The starting design was a 121-residue nanobody, modelled against the strands and adjoining loops of the bacterial endoribonuclease YoeB. All structures and outcomes described here were computed predictions, and none was checked by experiment.

Target sequence: MRLVWDPSAWEDYTHWQTIDRRVLKRVNTLIDSCLREPFAGIGKPEQLKYGAQGAWSRRITDEHRLVYLVDGDDLVILQARYHY

Starting design: EVQLVESGGGVVQPGGSLRLSCAASGFTLGTYNMHWYRQAAGIERELIARISVVGNTKYVDSVKGRFTISRDNSENTMYLQMNSLRAEDTGLYYCAKYHWDRSRGQAALIWGQGTLVTVSS

Folding the sequences together gives this model.
Amino acid sequence: MRLVWDPSAWEDYTHWQTIDRRVLKRVNTLIDSCLREPFAGIGKPEQLKYGAQGAWSRRITDEHRLVYLVDGDDLVILQARYHY
Amino acid sequence: EVQLVESGGGVVQPGGSLRLSCAASGFTLGTYNMHWYRQAAGIERELIARISVVGNTKYVDSVKGRFTISRDNSENTMYLQMNSLRAEDTGLYYCAKYHWDRSRGQAALIWGQGTLVTVSS
């Protein structure tokens, strides 16, 4: 499965690189889990509404969510900072 | 504003060809996976082709070998070349992308108005 970044999600990721390496490690762990099993695993994966496949969410912390979707063979990261 | 405008539909005989266009505004088309869908009367809208941000293409079996998806990033436009058209290809054709509304926490497909393709003898 290929990892694809929405530009705004990449900004979220680079924010963590400079601000909080513990959160960055958690984000990396969640993405690795998504690449193996996008709809199950750590972080309480939850399907969000809209679209044929819909977007999914996993908990980074109480305040932050990883939002992603599967589009064919691509794992598309939509957000990695803030709660929606 | 994010908009998609399809064009290039028309009436064509079986075995004929058409080229559809999807003009994008309000976003850079080449930074998103882009999709073509079609809808025949009485049938749900179906995905028929996808092009990824890096140019990988995928097609449903019913159009494979006959349809070609492509894009021109300098024109911010996606295309669908349709060859060897059949009566069952008749329908309304839409281009689409996923849109994530960060402030509302919603993901949805954004569509154009569609362009009508009629294949008839």

With each chain numbered sequentially, binder residues N33 and H35 of CDR1 and R50 of CDR2 converged on target D71, while binder V54 lay against target R2. In CDR3, Y98 rested on target L69, W100 occupied a largely hydrophobic patch, R102 reached target D12, and Q106 leaned on target Y50. Each mutant was made from, and compared with, the best design up to that point, termed the parent sequence.

Carrying H35->I/R50->Y, the complex with the target was predicted to be less stable than that of the starting design. H35 had formed a hydrogen bond, and R50 a salt bridge, with target D71. The mutant could not be placed reliably, plausibly because this carboxylate had lost polar partners, although the effects of the two replacements could not be separated.

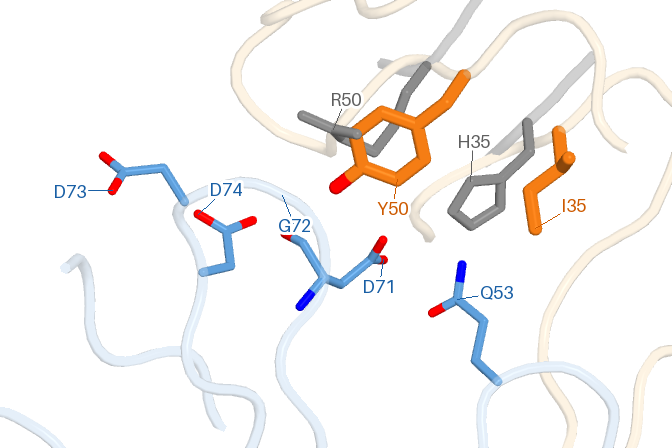
H35->I/R50->Y near target D71, D73 and D74, with old side chains gray, new ones orange and target residues blue. In every panel, a dashed line is a polar contact in that particular model; some don't hold up in repeat predictions, and the text doesn't count them.

The binder with W100->V underperformed the parent sequence in the predictions. The tryptophan had packed against target L48, V67, L78, Q79 and Y84 and hydrogen-bonded to Q79. Valine, though hydrophobic, was probably too small to span this patch, and no dependable pose emerged.

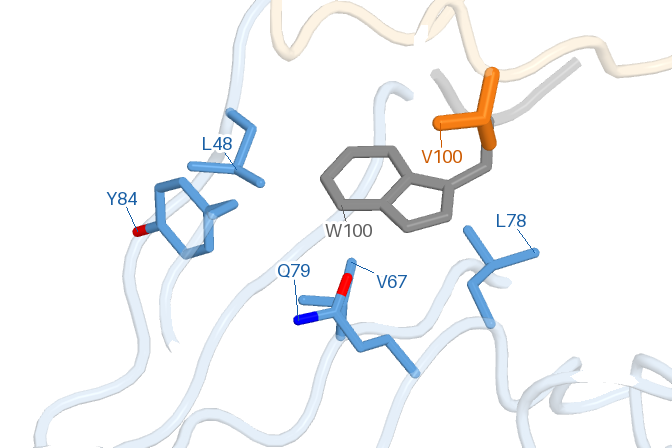
W100->V laid onto the earlier pose, among target L48, V67, L78, Q79 and Y84.

When introduced into this binder, A108->F improved predicted binding, and the mutant became the parent sequence. Neither residue at this CDR3 position made a persistent contact with the target, and binder R102 lost its hydrogen bond to target S8, so the contacts did not explain the gain.

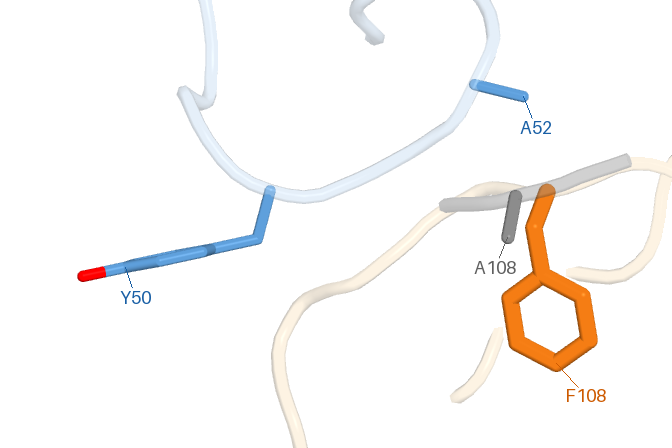
A108->F shown with target Y50 and A52.

Computed binding by the Y98->F variant trailed that of the parent sequence by a wide margin. Both rings lay against target Q53, L69 and D71, so packing did not account for the loss. The tyrosine hydroxyl may have suited the charged surroundings of D71, although no hydrogen bond was evident.

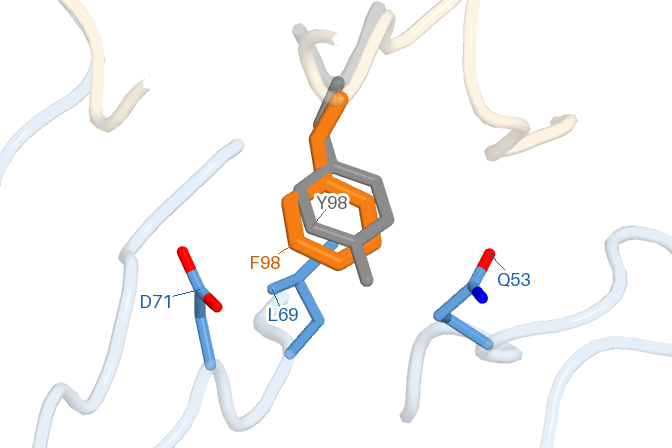
Y98->F beside target Q53, L69 and D71.

With Y98->R, the modelled complex appeared less stable than that of the parent sequence. Arginine kept the same neighbours and added a salt bridge to target D71, while binder H35 ceased to pack against that aspartate. The penalty was smaller than for phenylalanine, consistent with a preference for a polar tip, but the new charge pair did not make up for losing tyrosine.

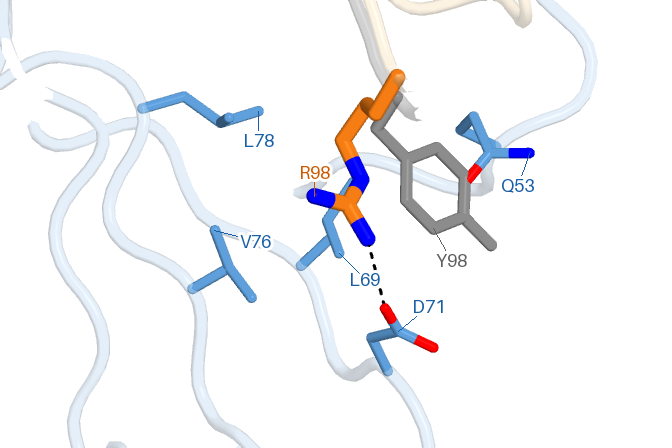
Y98->R among target Q53, L69, D71, V76 and L78.

The binder with S52->D was predicted to fall far short of the parent sequence. This CDR2 serine had only grazed target D74, yet the mutant had no reliable pose. A carboxylate placed so near the acidic stretch of target D71, D73 and D74 was probably repelled.

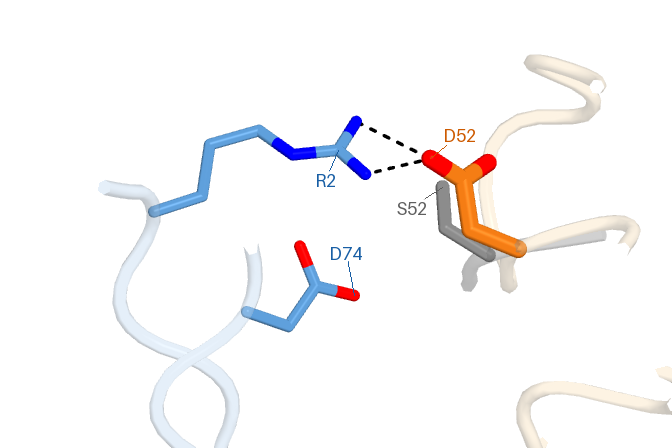
S52->D with target R2 and D74.

Introduced together, R102->L/A107->N severely impaired predicted binding. In CDR3, R102 had formed a salt bridge with target D12 and packed against Q79, while the backbone of A107 had hydrogen-bonded to that of target A52. The mutant's placement was uncertain. Leucine could not have kept the salt bridge, but the asparagine may also have contributed.

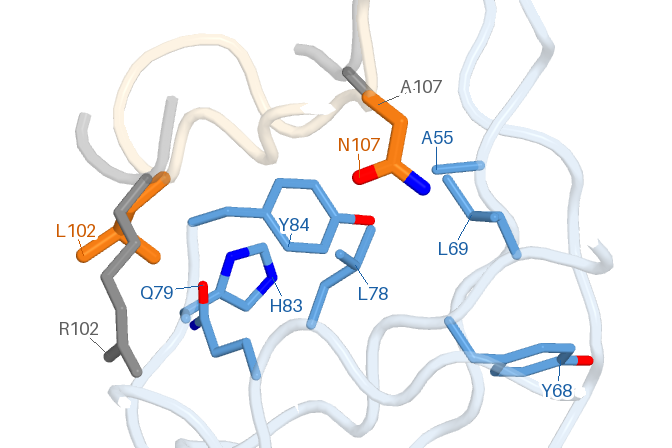
R102->L/A107->N laid onto the earlier pose, with target A55, L69, Q79 and Y84.

Predicted binding by the N56->R variant resembled that of the parent sequence, and the replacement was not kept. Both side chains at this CDR2 position lay against target R2, but arginine brought like charges together. Binder R102 meanwhile regained its hydrogen bond to target S8, so small opposing effects may have cancelled.

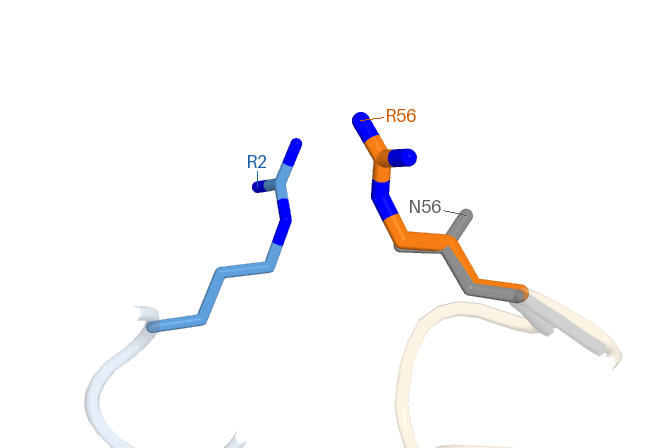
N56->R beside target R2.

Carrying T31->S/V53->P, the modelled complex appeared more stable than that of the parent sequence, and both replacements were carried forward. In CDR1, T31 had brushed target P7, and serine brushed W5 as well. In CDR2, proline rested on target V4 as valine had. Proline may have stiffened its loop, but the contacts changed little and neither replacement was tested alone.

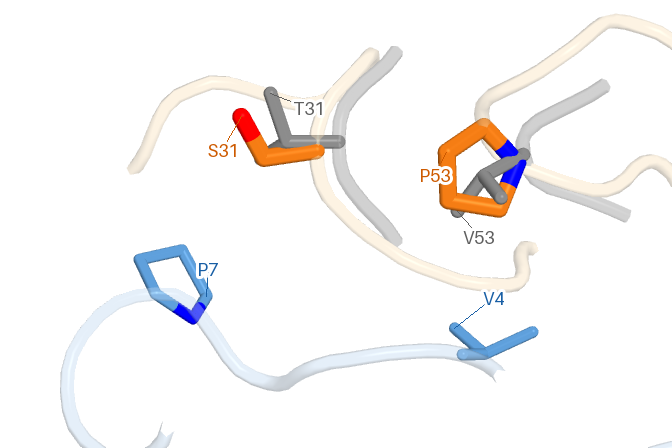
T31->S/V53->P near target V4 and P7.

The binder with R50->Y/Q106->L greatly underperformed the parent sequence in the predictions. R50 had paired with target D71 and Q106 had lain against target Y50, whereas the mutant adopted no trustworthy pose. Both mutants containing R50->Y had thus fared poorly, which suggested a need for the positive charge without isolating it.

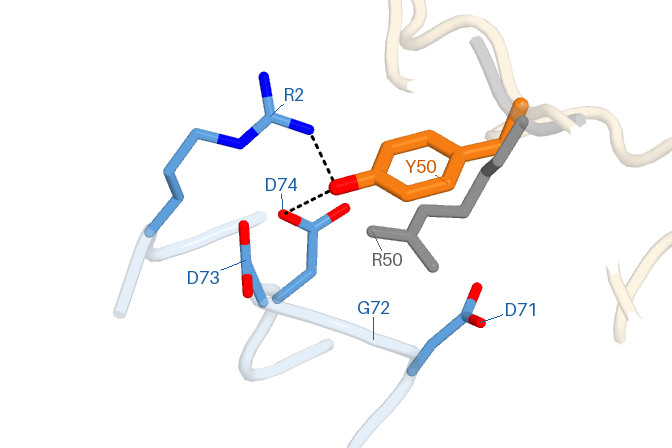
R50->Y with target R2, D71, D73 and D74.

When introduced into the parent sequence, A107->L impaired predicted binding. The binder shifted to a different pose, in which the backbone hydrogen bond to target A52 was absent and leucine met target P7 instead. Leucine perhaps fitted the original site poorly.

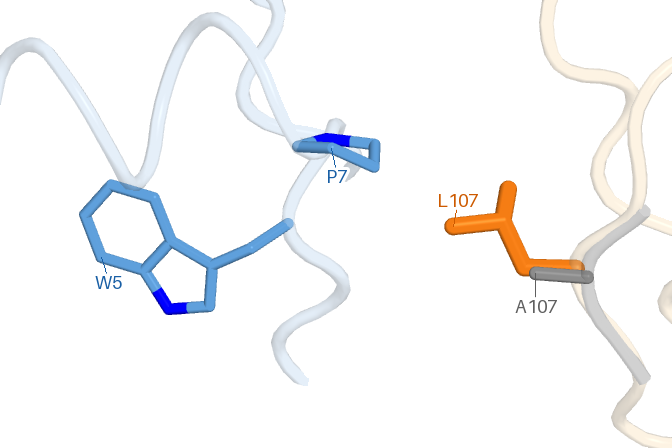
A107->L near target W5 and P7, with the old binder laid onto the new pose.

Computed binding by the A107->I variant surpassed that of the parent sequence, and the replacement was retained. Isoleucine preserved the backbone bond to target A52 and added packing against A55. Target Q79 gained a hydrogen bond from binder R102 but lost its packing with binder W100. Since leucine is equally large, shape probably mattered: isoleucine branches next to the backbone and favours an extended chain, which may have suited this pairing.

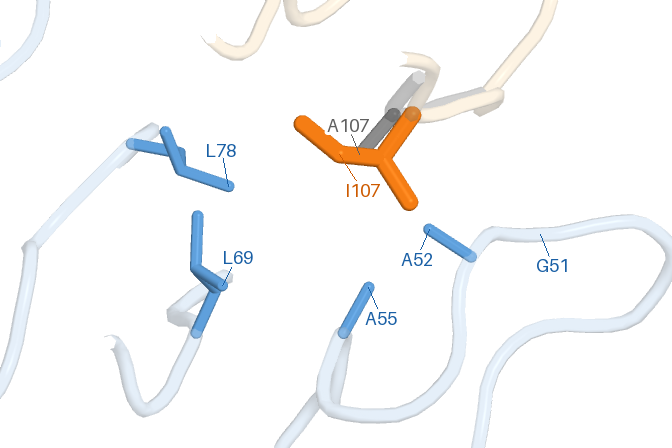
A107->I among target G51, A52, A55, L69 and L78.

With Y98->R/W100->M, the complex was predicted to be far less stable than that of the parent sequence. The aromatic side chains that had covered target L69 and the patch of L48, V67, L78 and Y84 were both gone, and no pose was well supported. Y98->R had already been unfavourable alone, and flexible methionine was probably a poor substitute for the broad indole.

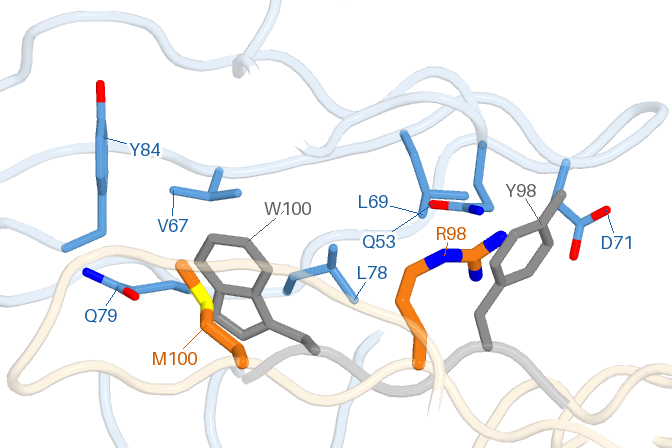
Y98->R/W100->M with target V67, L69, D71, L78 and Y84.

The binder with N33->L/H35->Y fell far below the parent sequence in predicted binding. Leucine exchanged the hydrogen bonds of N33 to target D71 and D74 for packing against V4, whereas tyrosine maintained the histidine's contacts with D71. Elsewhere, binder Y98 lost its packing with target D71, binder R102 lost its hydrogen bond to target Q79, and binder K58 approached the like-charged target R2. Losing the asparagine's bonds was a likely cause, though the bulkier tyrosine may also have disturbed its neighbours.

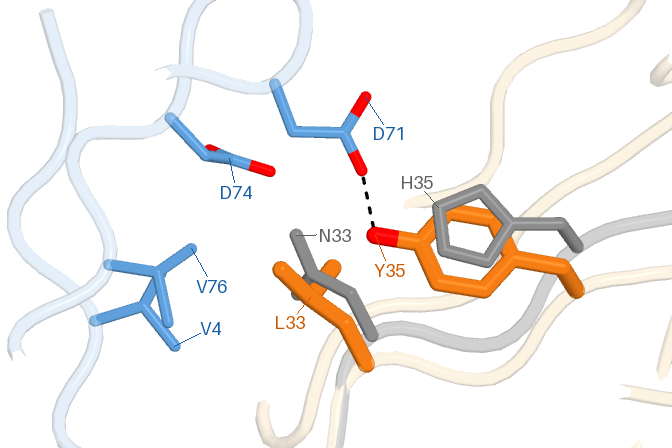
N33->L/H35->Y beside target V4, D71, D74 and V76.

When introduced into this binder, R50->H/I107->W sharply reduced predicted binding. The pose changed, and the salt bridge to target D71 and the contacts with A52 and A55 disappeared. Histidine only skimmed target S8, while tryptophan lay across V4, W5, D6, P7 and V76 and hydrogen-bonded to the W5 backbone. Extensive contact at another site apparently did not compensate for the original arrangement.

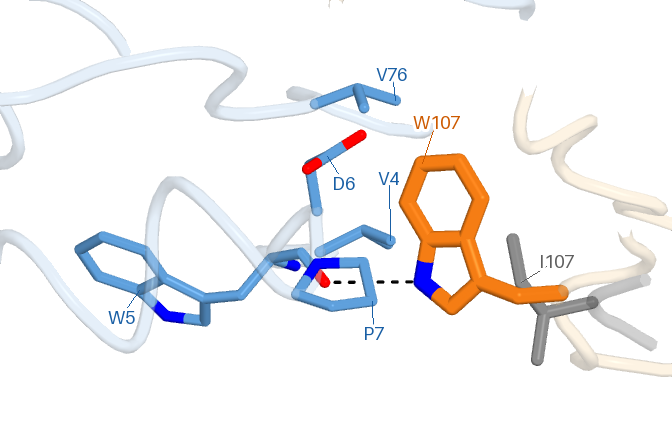
I107->W against target V4 to P7 and V76, with the old binder laid onto the new pose.

Modelled binding by the Y98->L variant lagged far behind that of the parent sequence. Leucine touched target Q53 and L69 but no longer reached D71. Together with the phenylalanine and arginine mutants, this suggested that the position needed both a ring and a polar tip.

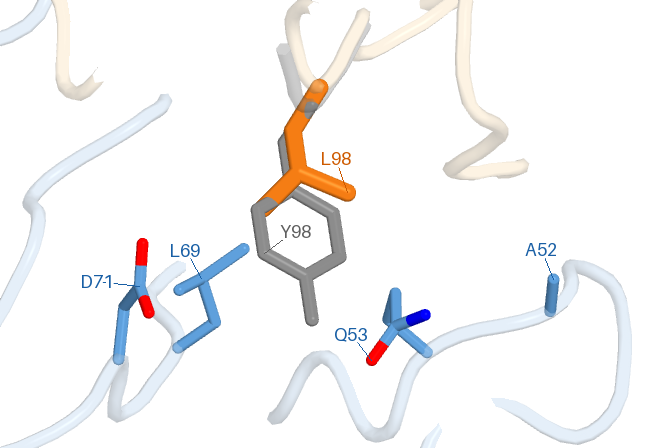
Y98->L with target A52, Q53, L69 and D71.

Carrying N33->L/Y98->L, the computed complex appeared much less stable than that of the parent sequence. N33 had hydrogen-bonded to target D71 and D74, and Y98 had packed against L69 and D71. The mutant could not be positioned with confidence, presumably in part because neither leucine offered these carboxylates a polar partner.

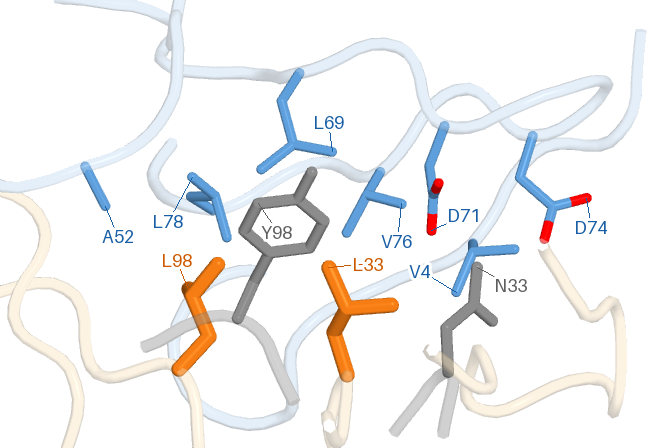
N33->L/Y98->L near target V4, L69, D71 and D74.

The binder with R102->Y was predicted to underperform the parent sequence. Tyrosine packed against target Q79 and Y82 but gave up the salt bridge to D12 and the hydrogen bonds to Q79 and the R81 backbone. Binder R50 also lost its salt bridge to target D71. Aromatic packing seemed an inadequate exchange for the charge and hydrogen-bond donors of arginine.

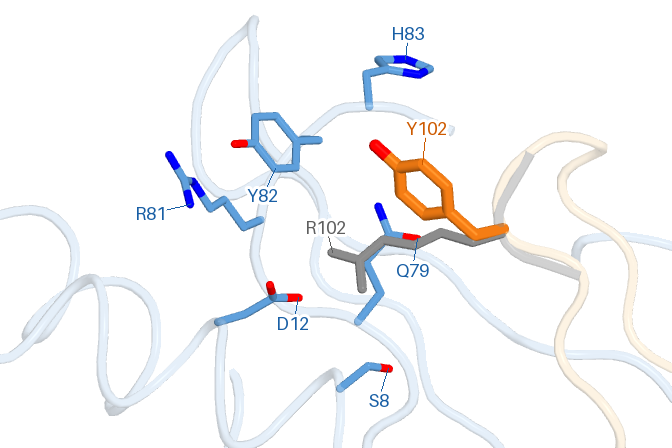
R102->Y among target S8, D12, Q79, R81 and Y82.

The best design of the series therefore carried T31->S/V53->P/A107->I/A108->F. It was predicted to bind far better than the starting design, with a confidently modelled interface.

Final design: EVQLVESGGGVVQPGGSLRLSCAASGFTLGSYNMHWYRQAAGIERELIARISPVGNTKYVDSVKGRFTISRDNSENTMYLQMNSLRAEDTGLYYCAKYHWDRSRGQIFLIWGQGTLVTVSS

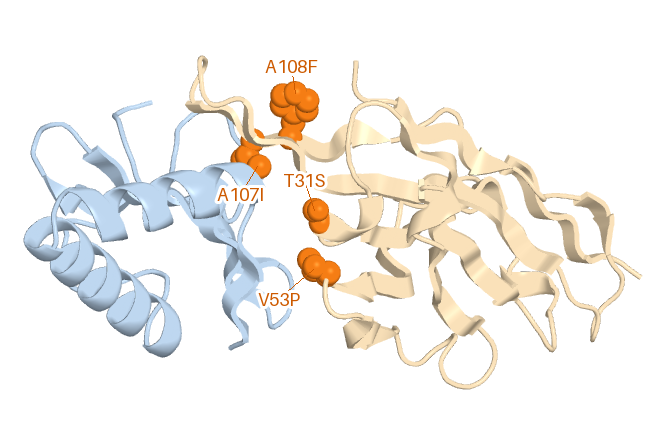
The final complex, with the target pale blue, the binder pale orange and side chains that differ from the start as orange spheres.

Taken together, the predictions favoured a binder that met the target's acidic stretch with hydrogen-bond donors and positive charge: N33 against target D71 and D74, H35 and R50 against D71, and, in the final design, K58 against D73. In CDR3 they favoured tyrosine at 98, between target L69 and D71; tryptophan at 100, over target L48, V67, L78 and Y84; and arginine at 102, linking target D12, Q79 and the R81 backbone. At binder position 107, isoleucine was preferred, reaching target A55 while preserving the backbone bond to A52. Binder F108 and the S31/P53 pair were also favoured, for reasons the contacts left unclear.

The predictions argued against placing negative charge at binder position 52, stripping polar partners from target D71, shrinking binder W100, or removing the charge of binder R102. Leucine at 107, and tryptophan there in combination with H50, accompanied a changed pose and weaker predicted binding. Even a conservative replacement could be costly, as the loss of the hydroxyl from binder Y98 showed.